Researcher: How does a binder grip a surface that mixes exposed aromatic rings with clusters of acidic side chains? It must cover the greasy parts without stranding the charges. The target is a DNA polymerase from an Anaerolineae bacterium, possibly just one domain, and the binder is a helical minibinder of 91 residues.

Target: MSTALELGRTGWQSYLEAAKALPDLPPIAPEDEIVRDDLVRRAREFASMLKERFDVDRVILFGSLVHSAWFTPDSDVDLAVEGLSGSDYWLAWRLMEDAFPGRSVDLVDLAEVSDSLRVTIETHGERL

Starting binder: DEEEAEELLEEFRELAIELYEAFKEALKDGEPEPAAAIIIFLKRLKKEVRKKMDEVDPDDEEIIDRFDKLAKFVMLLKFEARGELAQFLSQ

Computed backbone of the complex, before any changes:
Amino acid sequence: MSTALELGRTGWQSYLEAAKALPDLPPIAPEDEIVRDDLVRRAREFASMLKERFDVDRVILFGSLVHSAWFTPDSDVDLAVEGLSGSDYWLAWRLMEDAFPGRSVDLVDLAEVSDSLRVTIETHGERL
Amino acid sequence: DEEEAEELLEEFRELAIELYEAFKEALKDGEPEPAAAIIIFLKRLKKEVRKKMDEVDPDDEEIIDRFDKLAKFVMLLKFEARGELAQFLSQ
């Protein structure tokens, strides 16, 4: 599968047509639970570092890592943070990439998200 | 090259907006599976933005800042789309 940029505008429209035939979600394999548990443990360790280094108020793990039924080996690590701003935010995101090499990571500032995303994160996330 | 980086930034931004518009259209048409696939593309687009940023001259601070902000923009579009899909499925 090519990257989104390599597909271009015409390419992703063809992919959308193919996506309509995607199968039902596969069951979670036991080895995927081991990978998920390791990522959650590492996310807690990273959250502790953020609290110590940047004095952040809250770190919330959300997304597919907290919902094992939706977890895949490619799942992002998604953290929401409160009390991290300016250049510290960009540095923290870089540090997060280094803590999870070869994996896409998201760092969301709770102060900057829509009300609906904030509610989703606070209702379904796991405070670290 | 500064000119090449600016063209790439514009391409990424335009694609992100097009993907998000296609996502909205898929939900309007009642097609949650294509909508979910578009969220996967937004995830990959963010990853590509971050990857290309590694190729930028570290002394080009303004260009790096623009890549950072673009990656954040794509990330937020992805999460907005995820929230909208979840709401659609809950109805």

Modeller: Every structure and outcome here is a computed view of the interface, not a laboratory measurement.

Researcher: Does p.Lys69Ser, in the binder's third helix, compromise binding relative to the start?

Modeller: Yes, it is predicted to. Lys69 rests against the target's Trp90, which serine hardly reaches, and binder Glu33 now sits near the like-charged target Asp24. Either could matter, as could serine's low helix propensity. The start remains the parent, our best design so far.

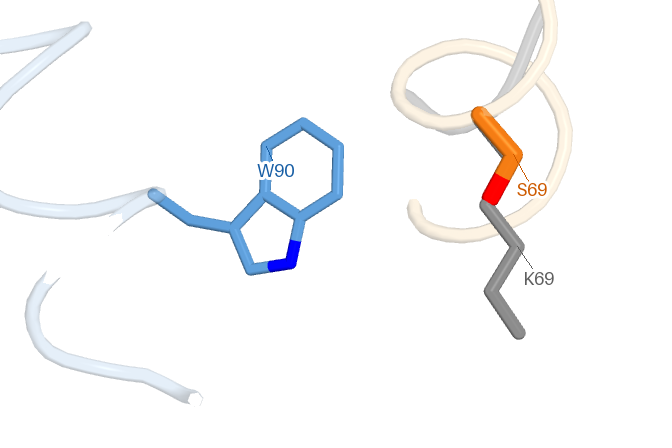
p.Lys69Ser beside target Trp90, with the old side chain gray, the new one orange and target residues blue. Only one of the repeated predictions is pictured each time, with dashes for its possible hydrogen bonds; the text follows the consensus of the predictions, so the two can differ.

Researcher: Is the binder worse after p.Met75Gln, in the same helix?

Modeller: Yes, it is predicted to bind far worse. Met75 nestles against the target's Trp93, Asp106, Leu107 and Val108. Glutamine yields no reliable pose, so its contacts are unknown. It is similar in length, but a polar amide probably suits this largely greasy patch poorly.

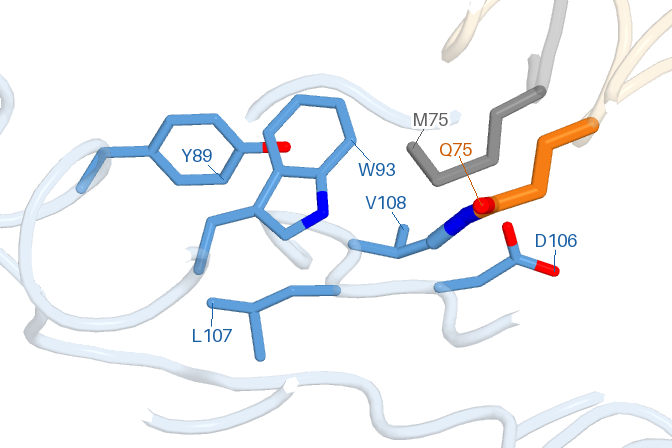
p.Met75Gln with target Tyr89, Trp93, Asp106, Leu107 and Val108.

Researcher: Should p.Lys46Leu, in the second helix, enhance or reduce affinity?

Modeller: It is expected to reduce it greatly. Lys46 hydrogen-bonds to the target's Ser104 and Val105 backbone, and forms a salt bridge with Asp106. Leucine can do none of that, which may be why the variant cannot be placed with confidence.

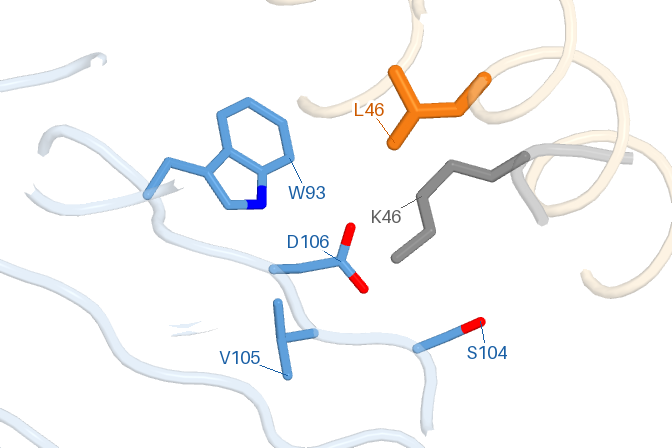
p.Lys46Leu with target Trp93, Ser104, Val105 and Asp106.

Researcher: Is p.Lys78Arg, in the third helix, worth making?

Modeller: Probably not; binding is predicted to fall. Both side chains form salt bridges with the target's Asp76 and Asp106, so the contacts don't explain the loss. The parent keeps its lysine.

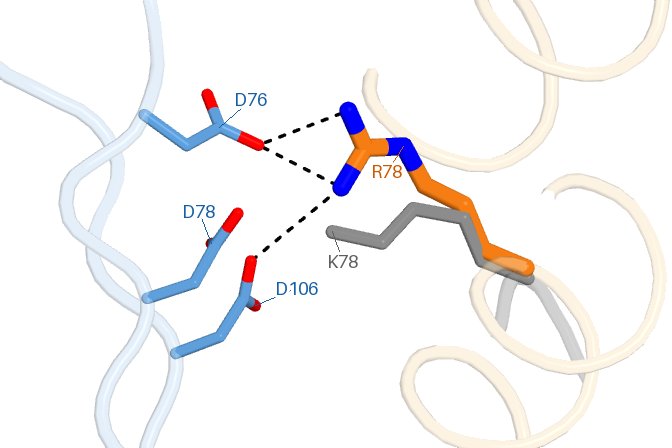
p.Lys78Arg with target Asp76, Asp78 and Asp106.

Researcher: How would you rate p.Phe79Leu, next door?

Modeller: Most likely beneficial for predicted binding. Phe79 lies against the target's Phe62, Asp78, Asp106, Val108 and Leu117. Leucine retains Phe62, Asp106 and Leu117, so a smaller hydrophobe may fit more comfortably beside the acidic groups. This variant becomes the parent.

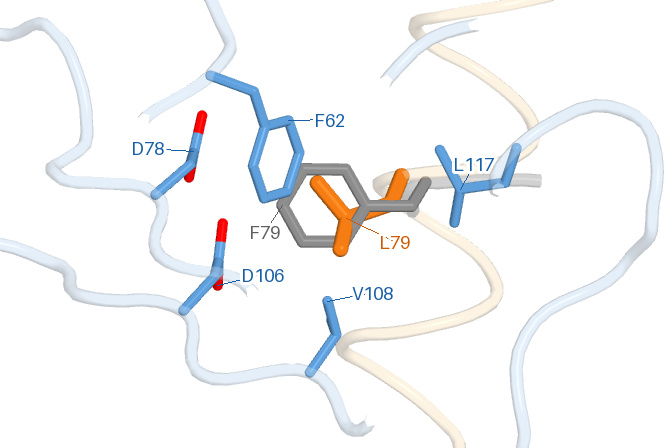
p.Phe79Leu with target Phe62, Asp78, Asp106, Val108 and Leu117.

Researcher: Does p.Lys69Phe weaken binding relative to that parent?

Modeller: No, it is predicted to match it, and Lys69 stays. Phenylalanine only grazes the target's Trp90, much as serine does, so losing the lysine's packing is unlikely to explain the serine result by itself.

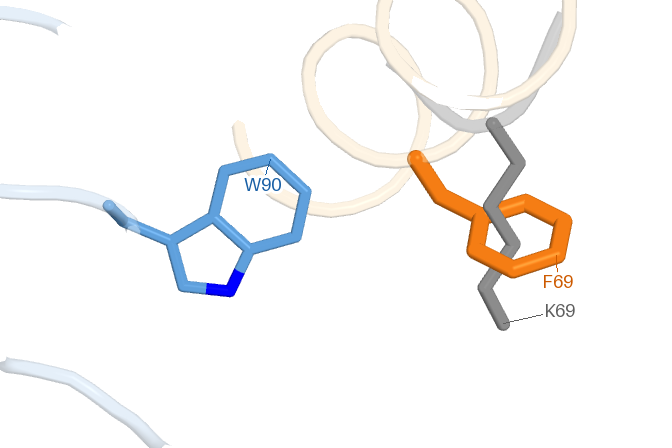
p.Lys69Phe beside target Trp90.

Researcher: Is the binder poorer with p.Lys43Arg, in the second helix?

Modeller: No, modelled binding is about the same. Arginine preserves the lysine's hydrogen bond to the target's Asp74 backbone and its salt bridge with Asp76. It also leans on Asp74, to no evident benefit, so the parent stands.

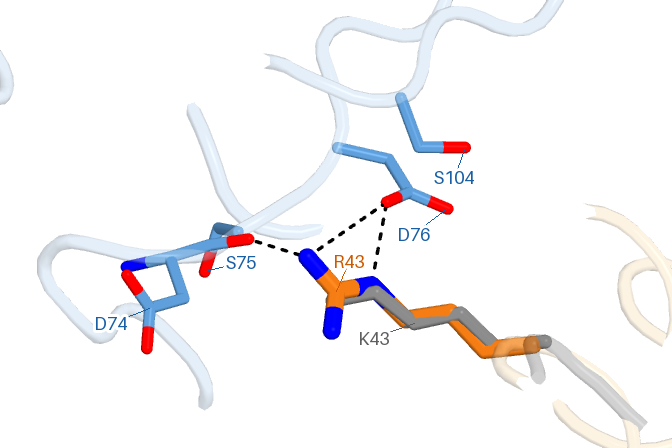
p.Lys43Arg with target Asp74, Ser75, Asp76 and Ser104.

Researcher: And is p.Lys43Asn likely to raise or lower affinity?

Modeller: Neither is expected. Asparagine trades the lysine's contacts for hydrogen bonds to the target's Asp76 and Ser104. Binder Lys47 also meets target Ser104, and binder Leu89 meets target Trp70. A neutral polar group apparently serves here too, but Lys43 stays.

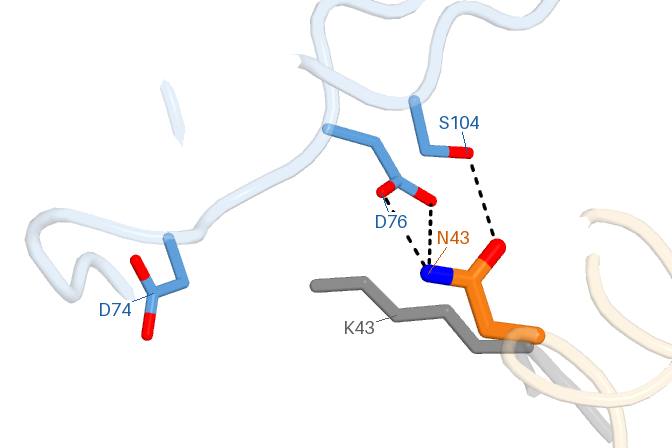
p.Lys43Asn with target Asp74, Asp76 and Ser104.

Researcher: What about p.Glu33Lys in the second helix with p.Ala86His in the third? Worth it?

Modeller: Probably, yes; a gain in binding is predicted. Glu33 sits near the target's Asp24, and lysine turns that likely repulsion into a salt bridge, also touching Leu22 and hydrogen-bonding to its backbone. His86 reaches target Trp70, where alanine has no lasting contact, and binder Glu31 pairs with target Lys20. Both mutations enter the parent, though their contributions cannot be separated.

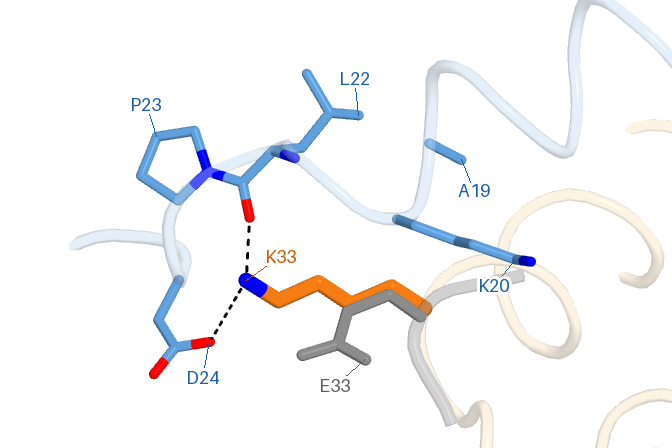
p.Glu33Lys with target Ala19, Lys20, Leu22, Pro23 and Asp24.

Researcher: What is your rating of p.Asp68Phe, in the third helix?

Modeller: Most likely neutral for predicted binding. Aspartate touches the target's Trp90, while phenylalanine spreads across Tyr89, Trp90 and Trp93. But binder Lys69 and Lys72 lose their hold on Trp90, so the ring may simply replace existing packing. It is not carried forward.

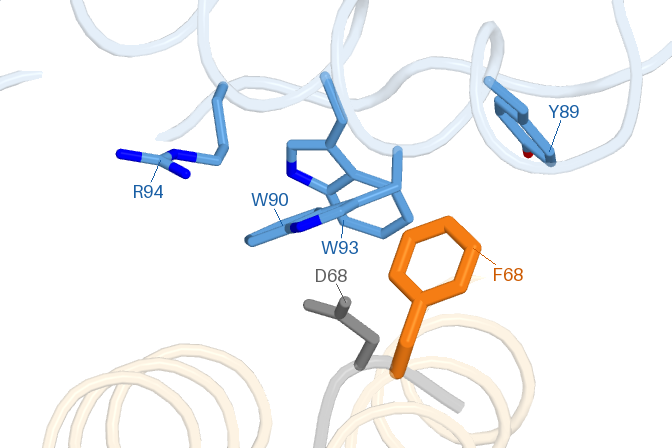
p.Asp68Phe with target Tyr89, Trp90, Trp93 and Arg94.

Researcher: Does p.Lys72Arg, one turn along, compromise binding?

Modeller: No, it is computed to equal the parent, which stays. Either residue lies on the target's Tyr89, Trp90 and Trp93 and pairs with Glu112, as suits a long chain with a positive tip. Binder Leu45, Asp68 and Leu79 pick up target Ala4, Arg94 and Leu117 respectively, without apparent benefit.

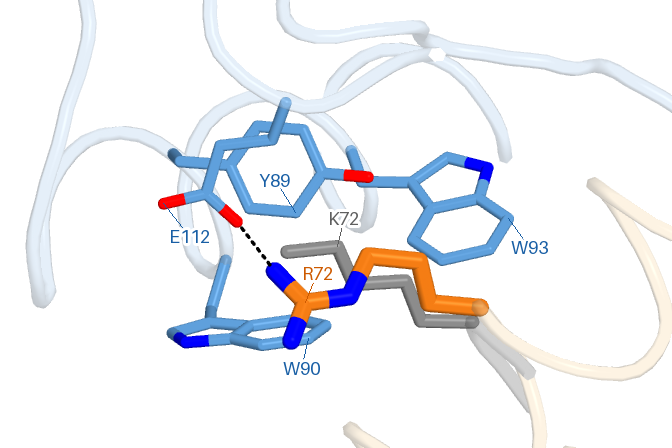
p.Lys72Arg with target Tyr89, Trp90, Trp93 and Glu112.

Researcher: Is binding worse with p.Lys69Glu and p.Glu80Asp together, both in the third helix?

Modeller: No, it is predicted to be much the same. Glu69 still rests on the target's Trp90, Asp80 keeps the hydrogen bond to target Ser114, and binder Leu79 gains target Leu117. In this pairing, position 69 seems not to need a positive charge. Neither mutation is kept.

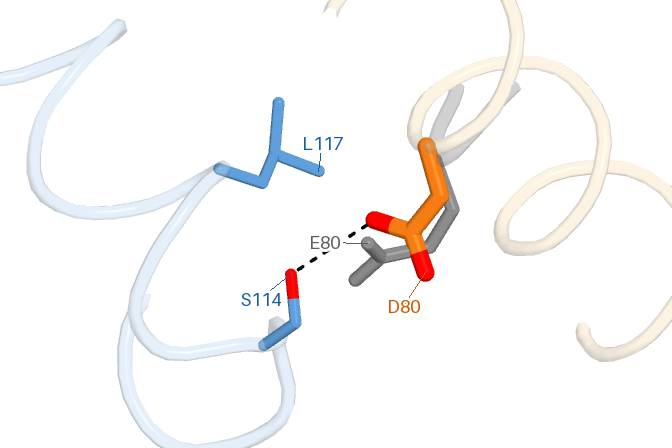
p.Glu80Asp with target Ser114 and Leu117.

Researcher: Would p.Arg50Tyr, in the second helix, enhance or reduce affinity?

Modeller: A large reduction is expected. Arg50 forms a salt bridge with the target's Glu97, despite lying near the positive Arg94. Tyrosine gives this up to lean on target Trp93. Binder Asp68 gains a bridge to Arg94, while binder Lys43 loses target Ser104. I infer that pairing with Glu97 matters more than added aromatic contact, and Arg50 stays.

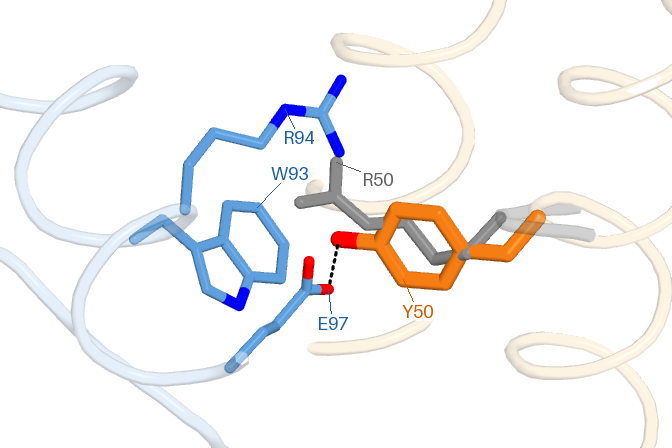
p.Arg50Tyr with target Trp93, Arg94 and Glu97.

Researcher: Is p.Gly83Asn, in the third helix, worthwhile?

Modeller: Probably, yes; binding is predicted to improve. Glycine makes no lasting contact, whereas asparagine hydrogen-bonds to the target's Ser116 and Thr120 and touches Leu117. Binder Glu80 also settles against target Ser114 and Leu117, although binder Lys43 loses target Ser104. The amide seems to fill a vacancy beside those hydroxyls. This is the new parent.

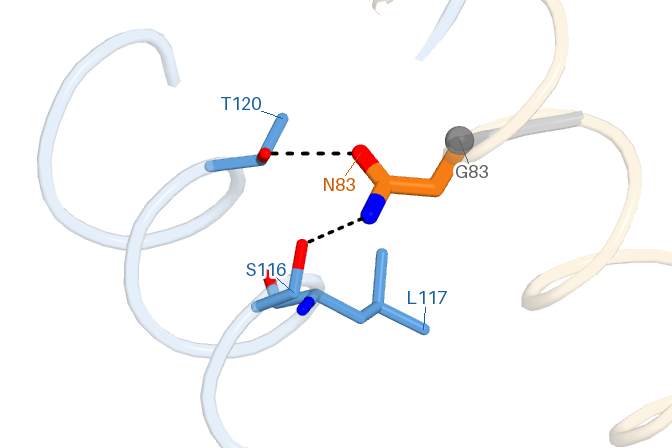
p.Gly83Asn with target Ser116, Leu117 and Thr120.

Researcher: How do you rate p.Leu19Met in the first helix with p.Pro34Glu in the second?

Modeller: Most likely neutral, going by the prediction. Methionine covers the target's Trp12 as leucine does. Glu34 keeps proline's contacts with target Leu16 and Lys20 and adds a salt bridge to Lys20. However, binder Glu31 loses its own bridge there, and binder Lys33 loses packing on target Leu22. It looks like an exchange of partners, and the parent stands.

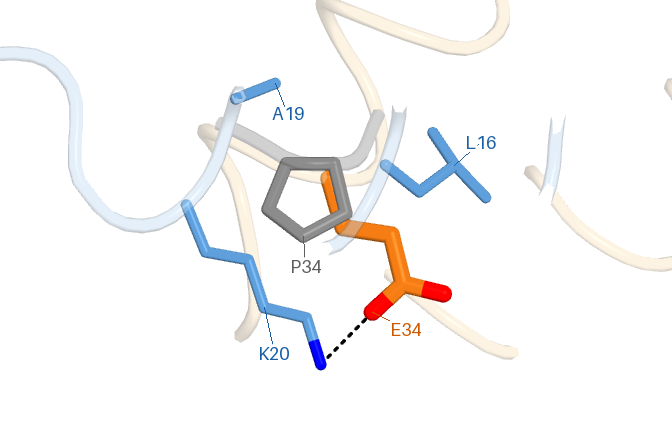
p.Pro34Glu with target Leu16, Ala19 and Lys20.

Researcher: Does p.Ala37Phe, in the second helix, cost any binding?

Modeller: No, it is predicted to match the parent. Alanine just brushes the target's Leu16 and Ala19; phenylalanine sits against both and Tyr15, while binder Glu11 loses target Leu5. The added bulk brings no evident gain, so Ala37 stays.

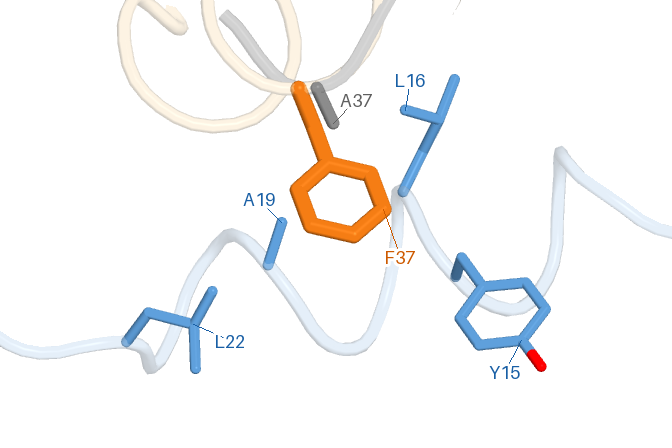
p.Ala37Phe with target Tyr15, Leu16, Ala19 and Leu22.

Researcher: Is the binder worse with p.Phe41Leu and p.Asp54Gln, both in that helix?

Modeller: No, modelled binding is about level. Phe41 touches the target's Leu7, Trp12 and Tyr15, while leucine retains only Tyr15. Position 54 makes no stable contact either way. The full ring seems dispensable in this pairing, but neither mutation is adopted.

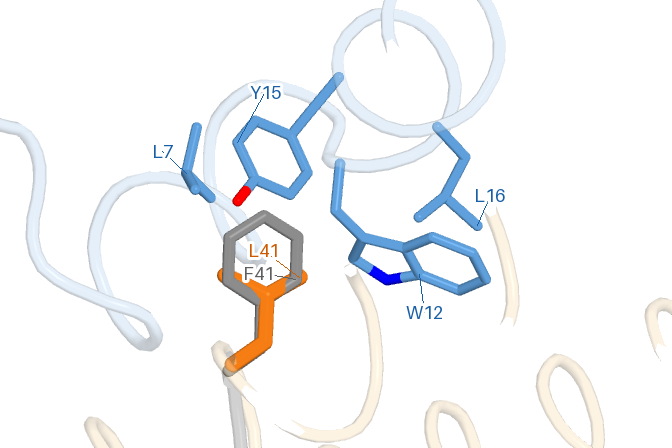
p.Phe41Leu with target Leu7, Trp12, Tyr15 and Leu16.

Researcher: Which design is best overall?

Modeller: The one carrying p.Glu33Lys, p.Phe79Leu, p.Gly83Asn and p.Ala86His. It is predicted to bind far better than the start, with a confidently modelled interface.

Final binder: DEEEAEELLEEFRELAIELYEAFKEALKDGEPKPAAAIIIFLKRLKKEVRKKMDEVDPDDEEIIDRFDKLAKFVMLLKLEARNELHQFLSQ

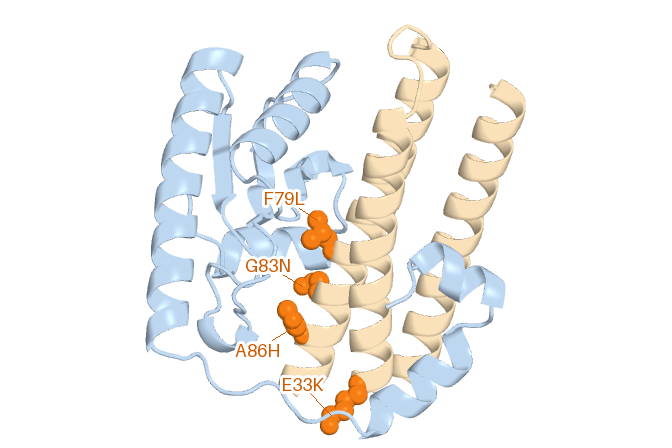
The whole final complex, with the target pale blue, the binder pale orange and side chains that differ from the start as orange spheres.

Researcher: What does this target want from a binder?

Modeller: The predictions favor a hydrophobic centre bordered by well-placed positive charges. Binder Met75 covers target Trp93, Leu107 and Val108, and leucine is preferred to phenylalanine at position 79, by target Phe62. Around them, binder Lys46 pairs with target Asp106, Lys78 with Asp76 and Asp106, and Arg50 with Glu97. Binder position 72 accepts lysine or arginine across the aromatic patch.

Further out, they favor asparagine at binder position 83, facing target Ser116 and Thr120, and the combination of binder Lys33 by target Asp24 with binder His86 on target Trp70. Binder position 43 accepts several polar side chains, and added rings at 37, 68 or 69 bring no predicted gain.

They argue most strongly against glutamine at binder position 75 and against trading the charges at 46 or 50 for leucine or tyrosine, respectively. Serine at 69 and even the conservative arginine at 78 are also predicted to cost binding.